A binder for this site on an anti-sigma factor antagonist from an unclassified Streptomyces faced a mixed chemical problem. Acidic, neutral polar and hydrophobic side chains shared one surface, so covering the greasy groups risked stripping water from polar neighbours that would then need new partners.

Target sequence: MAKKETKGTDQAVQAGLLSVVTTVDAGIRVVSPTGEIDQQTSEPLRQALDATAPPGPRVVADMSGVSFMDSTGINILIAAHRDLAEAGGWLRLAAPTGPVLHTIRLVGIDTVIDCHDTLRQALNT

Starting minibinder, 92 residues: DRRSAREKRELFLEFFRFEEAVIEFLESGGNDRRAAEAVMRAYEEFLEEFEREYSPDDVRELKEAFERWRRDPGDYRAFRAFQRVFLRIVFR

Co-folded model of the target and the binder:
């Protein structure tokens, strides 16, 4: 059972949708949310960014599929940055676009968390 | 213009405080009067700043979206629609 919802694991009933795919590239966790990040959708993202999750605390969050993010999402990224650093790793953001990118720049998240224009760049730093 | 960017960032921080108040209100099950009052205070502080920087038409549009959410605060789609109005105006 990949998710905590027990309603037959029916992904079609998750309104305000967020799906999160995690892959590994050379020991780096690549966390790829797609959809909208808010207080109702965010738990899979929190879990995927958990500092204790395998293979270790080096994480790239691929933001290219994120179409909306509110303060919940910002707080999740800040907390993950802190927790991953404390675990001896790091968090990097890749490819935020549209209003998400504008918010990241305006609030100054990119002065705290390394942000890259592409996933490739985030992985090769 | 550094002043304009600083003013926009401050507006966004007020908006985030308002969003956090809404989240706390919703987590209370929408029945906590103190949380509801905190939402209204945070909205009024945010709106006061928004009114200084944006046109009367923009303000009216934002207020109408907020009032649609207030009619049914458990309707998260209405809250999202309000959030999108704010973002569209600010990032126009």
């Amino acid at each position: 059972m990949a998710k905590k919802e027990t309603k037959g694991t029916d992904q079609a009933v998750q309104a305000g949708l967020l799906s999160v795919v995690t892959t590994v590239d050379a020991g780096i966790r690549v966390v790829s949310p797609t959809g909208e990040i808010d207080q109702q959708t965010s738990e899979p993202l929190r879990q995927a960014l958990d500092a204790t999750a395998p293979p270790g605390p080096r994480v790239v969050a691929d933001m290219s599929g994120v179409s909306f993010m509110d303060s919940t999402g910002i707080n999740i990224l800040i907390a993950a940055h802190r927790d991953l650093a404390e675990a001896g790793g790091w968090l990097r953001l890749a490819a935020p676009t549209g209003p998400v990118l504008h918010t990241i720049r305006l609030v100054g998240i990119d002065t705290v968390i390394d942000c890259h224009d592409t996933l490739r760049q985030a992985l090769n730093t | 213009d550094r002043r304009s960017a600083r003013e926009k960032r401050e507006l966004f921080l007020e908006f985030f405080r308002f969003e956090e108040a809404v989240i706390e209100f919703l987590e209370s099950g929408g029945n906590d009067r103190r949380a509801a009052e905190a939402v209204m205070r945070a909205y009024e502080e945010f709106l006061e700043e928004f009114e200084r920087e944006y046109s009367p038409d923009d303000v009216r549009e934002l207020k109408e979206a907020f009032e649609r959410w207030r009619r049914d605060p458990g309707d998260y789609r209405a809250f999202r629609a309000f959030q999108r109005v704010f973002l569209r105006i600010v990032f126009r």

All structures and binding outcomes here were predicted by computer, not measured. The binder met the target with its first and fourth helices. Each variant was made from the working design, meaning the best one so far, and compared with it.

Variant Arg9Glu was predicted to be a severely compromised binder. In the binder's first helix, Arg9 had rested against target Leu106 and Val107, a reminder that arginine's long stem can serve as a hydrophobic surface. Glutamate shortened that stem and reversed the charge, but the variant could not be placed reliably on the target, leaving the cause uncertain.

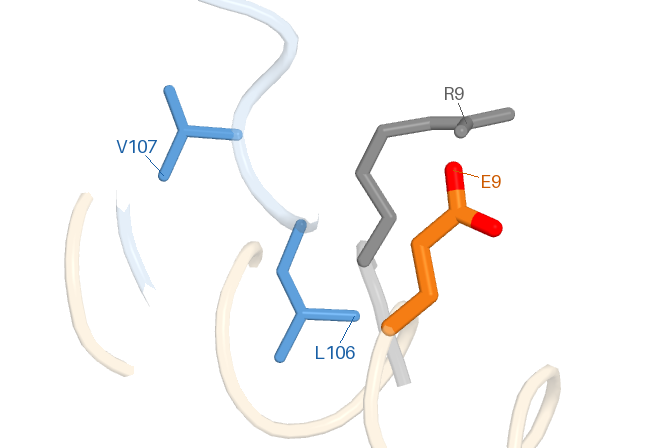
Arg9Glu beside target Leu106 and Val107, with the old side chain in gray, the new one in orange and the target's residues in blue. Each close-up shows one of several predicted models, with close polar atoms joined by dashes; some don't hold up in repeat predictions, and the text doesn't count them.

Bearing Leu87Phe, the binder was expected to bind much less strongly. Leu87, in the fourth helix, had lain against Phe68 in a target loop. No dependable arrangement emerged for the variant, so crowding by the larger, rigid ring was only a plausible explanation.

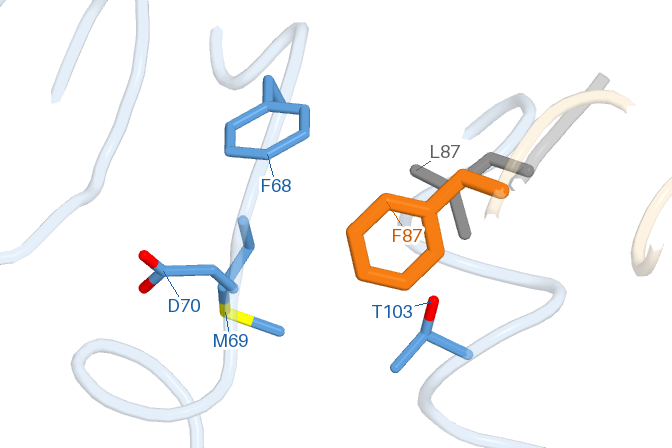
Leu87Phe with target Phe68, Met69, Asp70 and Thr103.

Phe91Asn, applied to the same helix, yielded a looser predicted binder. The phenylalanine had touched target His102, Thr103 and Leu106, whereas asparagine reached only His102, to which it donated or offered a hydrogen bond. The polar contact apparently did not repay the loss of broader packing.

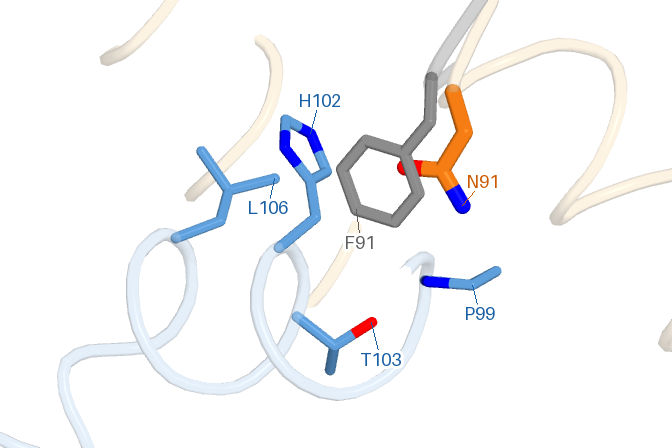
Phe91Asn with target Pro99, His102, Thr103 and Leu106.

Variant Phe91Ser behaved as a weaker binder in the prediction. Its position on the target was too uncertain for contacts to be read, but a small, polar serine probably covered little of the helical surface that the ring had occupied.

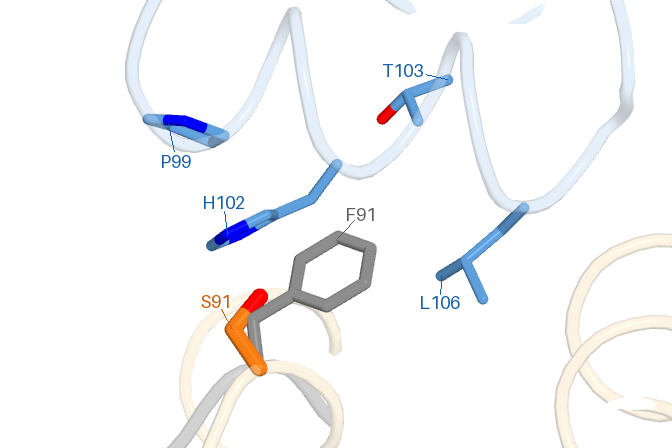
Phe91Ser near target Pro99, His102, Thr103 and Leu106.

With Ile23Val, the binder was predicted to bind more strongly. This first-helix position leaned on target Gln39 both before and after the replacement. Valine kept isoleucine's branched shape with one carbon fewer and may have fitted more easily against a polar neighbour, although the contacts did not explain the gain. Val23 entered the working design.

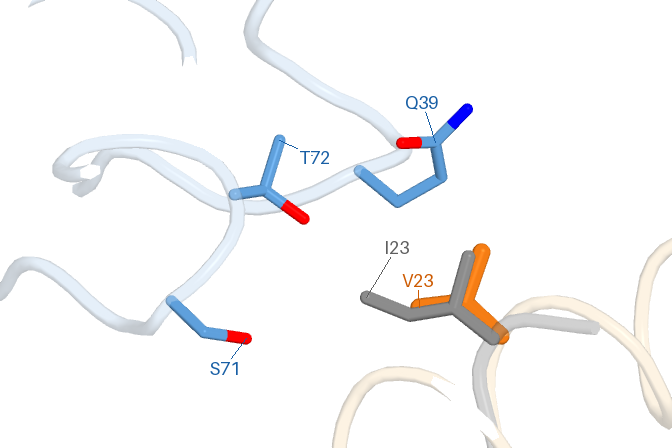
Ile23Val with target Gln39, Ser71 and Thr72.

Glu20Gln yielded a tighter modelled binder. In the first helix, Glu20 had formed a hydrogen bond with target Asn75, while glutamine bonded to target Ser71 and Thr72 instead. An amide can both donate and accept hydrogen bonds, which probably suited these hydroxyl-bearing residues, and removing a negative charge near an acidic stretch of the target may also have helped. Gln20 was carried forward alongside Val23.

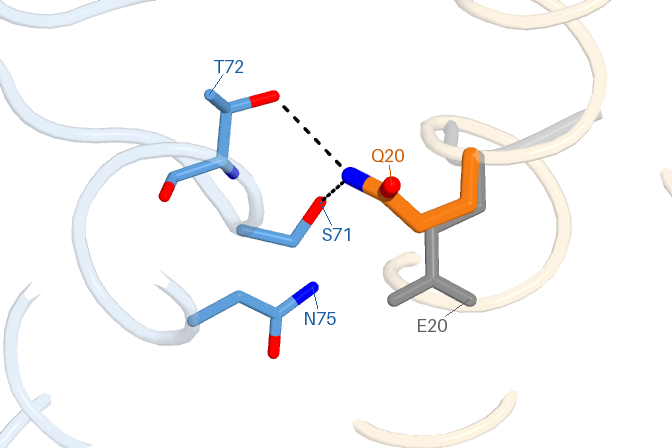
Glu20Gln with target Ser71, Thr72 and Asn75.

Variant Phe91Leu was computed to be a poorer binder. In the working design, Phe91 now spanned target Pro99, His102, Thr103 and Leu106, and leucine retained only Pro99 and His102. Binder Arg9 also lost its contact with target Val107 and gained a hydrogen bond to the backbone of Leu106. In this setting, hydrophobic character without the ring's reach seemed insufficient.

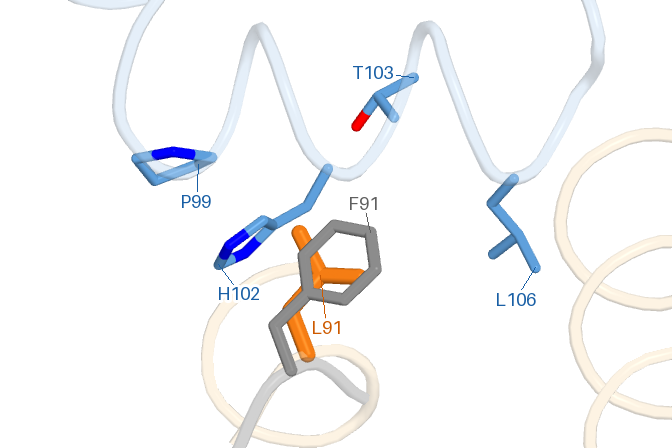
Phe91Leu with target Pro99, His102, Thr103 and Leu106.

Carrying Phe91Ile, the binder was predicted to hold the target far less strongly. Like leucine, isoleucine met target Pro99 and His102 but gave up Thr103 and Leu106. The contacts therefore did not account for the larger penalty, which may have come from isoleucine's branching close to the helix backbone.

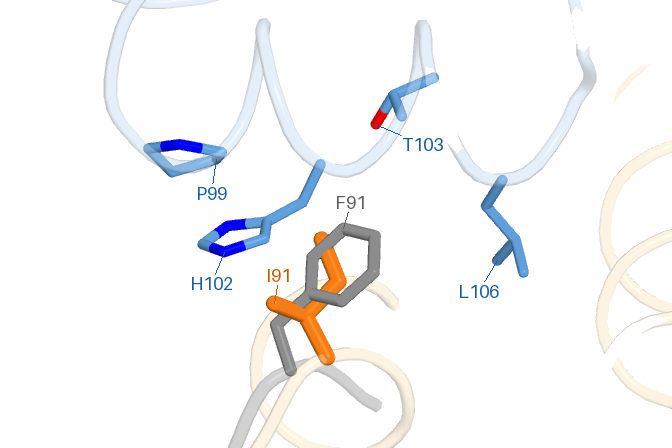
Phe91Ile beside target Pro99, His102, Thr103 and Leu106.

Arg9Phe produced a much looser binder in the prediction. Arginine had touched both target Leu106 and Val107, but the ring touched only Val107, and binder Gln20 lost its hydrogen bond to target Thr72. Together with the glutamate result, this suggested that arginine's length, flexibility or positive charge mattered more here than hydrophobicity alone.

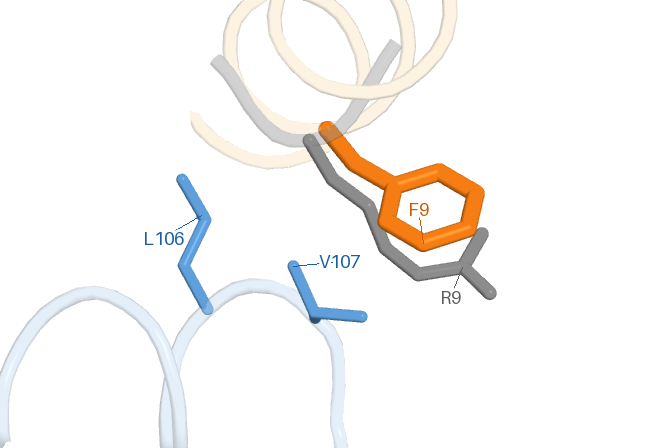
Arg9Phe with target Leu106 and Val107, the old binder superimposed on the new pose.

Variant Glu19Asp was modelled as a greatly weakened binder. From the first helix, Glu19 had made hydrogen bonds to both the side chain and the backbone of target Ser71, despite lying near the like charge of target Asp70. Aspartate kept the charge but was one carbon shorter and perhaps could not reach Ser71. The variant gave no trustworthy bound structure in which to check this.

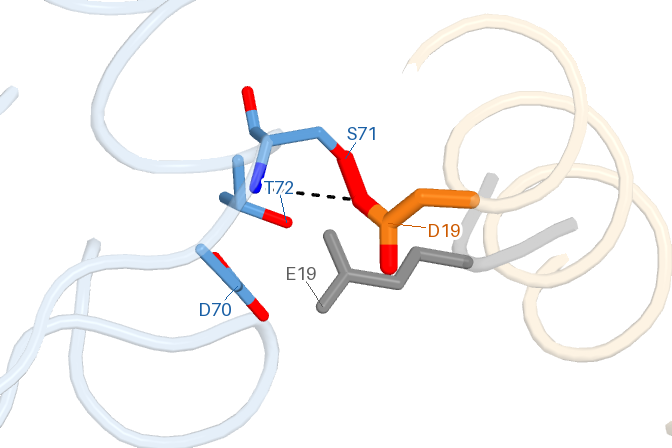
Glu19Asp with target Asp70, Ser71 and Thr72.

Bearing Phe16Ile, the binder was expected to bind far more weakly. Phe16, midway along the first helix, had nestled against target Ser71, Ile74 and Val107, and isoleucine kept only Ser71. The changes spread: binder Gln20 lost its hydrogen bonds to Ser71 and Thr72, binder Arg9 exchanged packing against target Leu106 for a bond to its backbone, and binder Arg80 gained packing against target Glu36. The ring thus appeared both to cover hydrophobic surface and to hold its neighbours in position.

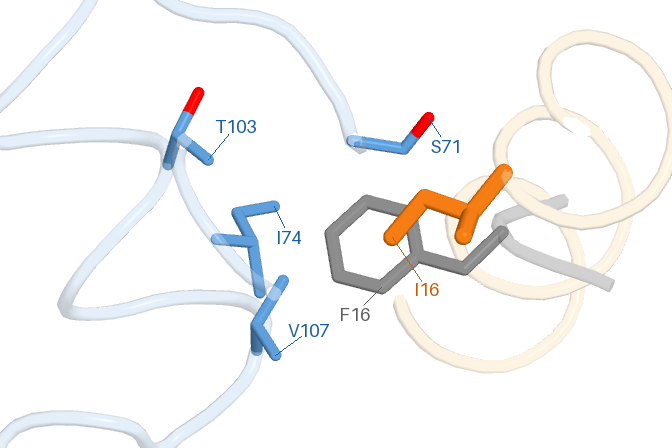
Phe16Ile with target Ser71, Ile74, Thr103 and Val107.

Phe12Met, applied to the first helix, yielded a tighter predicted binder. Phenylalanine had contacted target Thr103, Leu106 and Val107, while methionine kept just Leu106 and Val107. Its flexible chain may have settled against these aliphatic residues more comfortably than a rigid ring, even with fewer partners. Met12 joined Gln20 and Val23 in the working design.

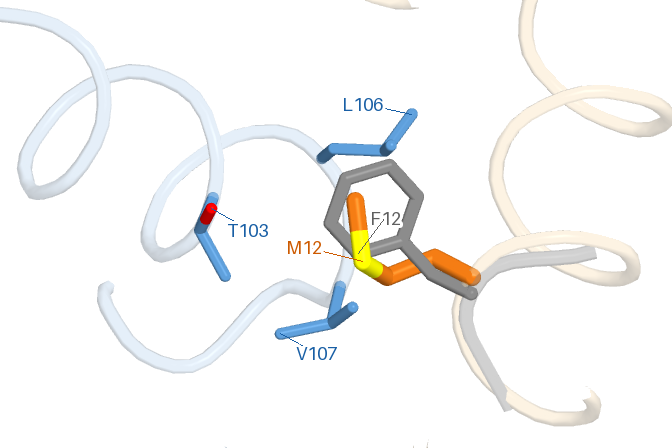
Phe12Met with target Thr103, Leu106 and Val107.

Variant Glu19Asp, now made in the presence of Met12, again behaved as a badly compromised binder in the prediction. Glu19 had still been bonded to the side chain and backbone of target Ser71, and the aspartate version again could not be positioned with any certainty. The repetition supported the inference that reach mattered here.

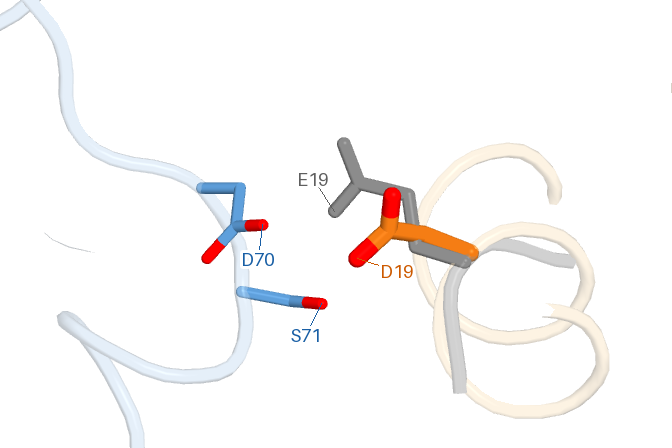
Glu19Asp with target Asp70 and Ser71, the variant superimposed on the earlier design's pose.

With Arg80Leu, the binder was computed to bind much less strongly. Arg80, in the fourth helix, had formed salt bridges with target Glu36 and Asp38 while lying against Phe68. Leucine offered no charge to these acidic loop residues, a likely cause of the loss, though the variant's own contacts could not be established.

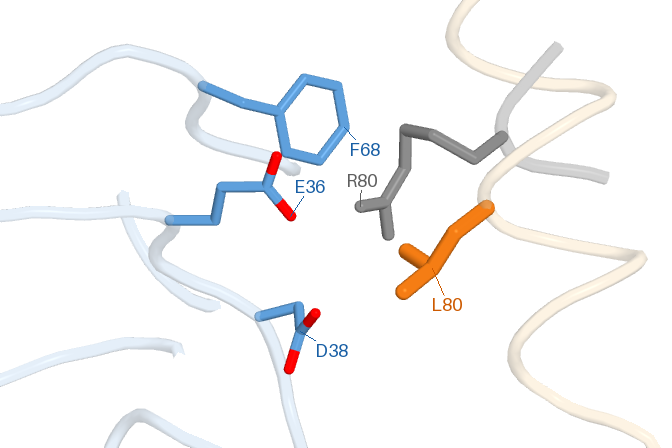
Arg80Leu with target Glu36, Asp38 and Phe68.

Leu87Arg yielded a binder predicted to be about equivalent to the working design. Arginine preserved the contact with target Phe68, presumably through its stem, and binder Leu13 came into contact with target Val107. Position 87 thus seemed to accommodate a flexible chain, even a charged one, more readily than phenylalanine's ring. Leu87 was retained.

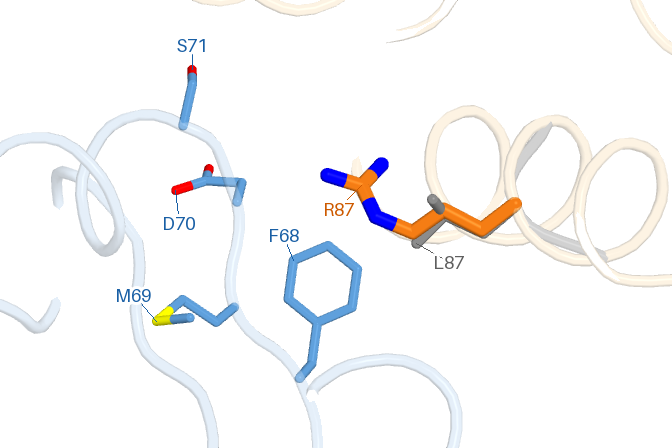
Leu87Arg with target Phe68, Met69, Asp70 and Ser71, the old binder superimposed on the new pose.

Variant Phe91Leu, made this time with Met12 present, roughly matched the working design in predicted binding. Phe91 had touched target His102, Thr103 and Leu106, whereas leucine touched Pro99 and His102, just as it had when the same replacement proved costly. Those contacts did not explain the difference, but binder residues 12 and 91 faced the same target helix, so methionine may have made the ring less necessary. A replacement's effect could evidently depend on its background. Phe91 stayed.

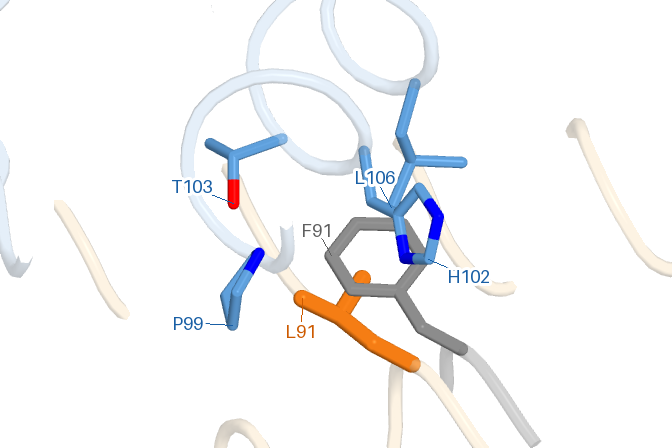
Phe91Leu near target Pro99, His102, Thr103 and Leu106.

The best design overall combined Phe12Met, Glu20Gln and Ile23Val. It was predicted to bind far better than the starting minibinder, and its interface was modelled with confidence.

Final sequence: DRRSAREKRELMLEFFRFEQAVVEFLESGGNDRRAAEAVMRAYEEFLEEFEREYSPDDVRELKEAFERWRRDPGDYRAFRAFQRVFLRIVFR

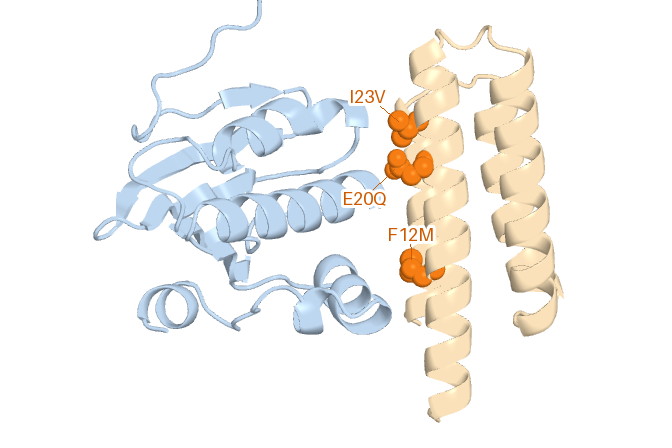
The whole final complex, with the target in pale blue, the binder in pale orange and the side chains changed by Phe12Met, Glu20Gln and Ile23Val as orange spheres.

Taken together, the predictions favored a binder that answered each part of the site with different chemistry. Over the target's hydrophobic Ile74, Leu106 and Val107, they favored an aromatic ring at binder position 16, flexible methionine at 12 and arginine at 9. Phenylalanine at 91 was the most dependable cover for target His102, Thr103 and Leu106, with leucine matching it only once Met12 was present. Around target Ser71 and Thr72, they preferred the reach of glutamate at 19 and a neutral amide at 20, with a compact valine at 23 against target Gln39.

At the target's Glu36, Asp38 and Phe68, the predictions favored arginine at binder position 80 for both charge and packing, with leucine or arginine at 87 against the ring. Binder Tyr76, Gln83 and Arg84 also contacted this region but were never varied. The replacements to avoid, by these predictions, were a shortened acid at 19, isoleucine at 16 or 91, small polar residues at 91, leucine at 80, glutamate at 9, and phenylalanine at 9 or 87.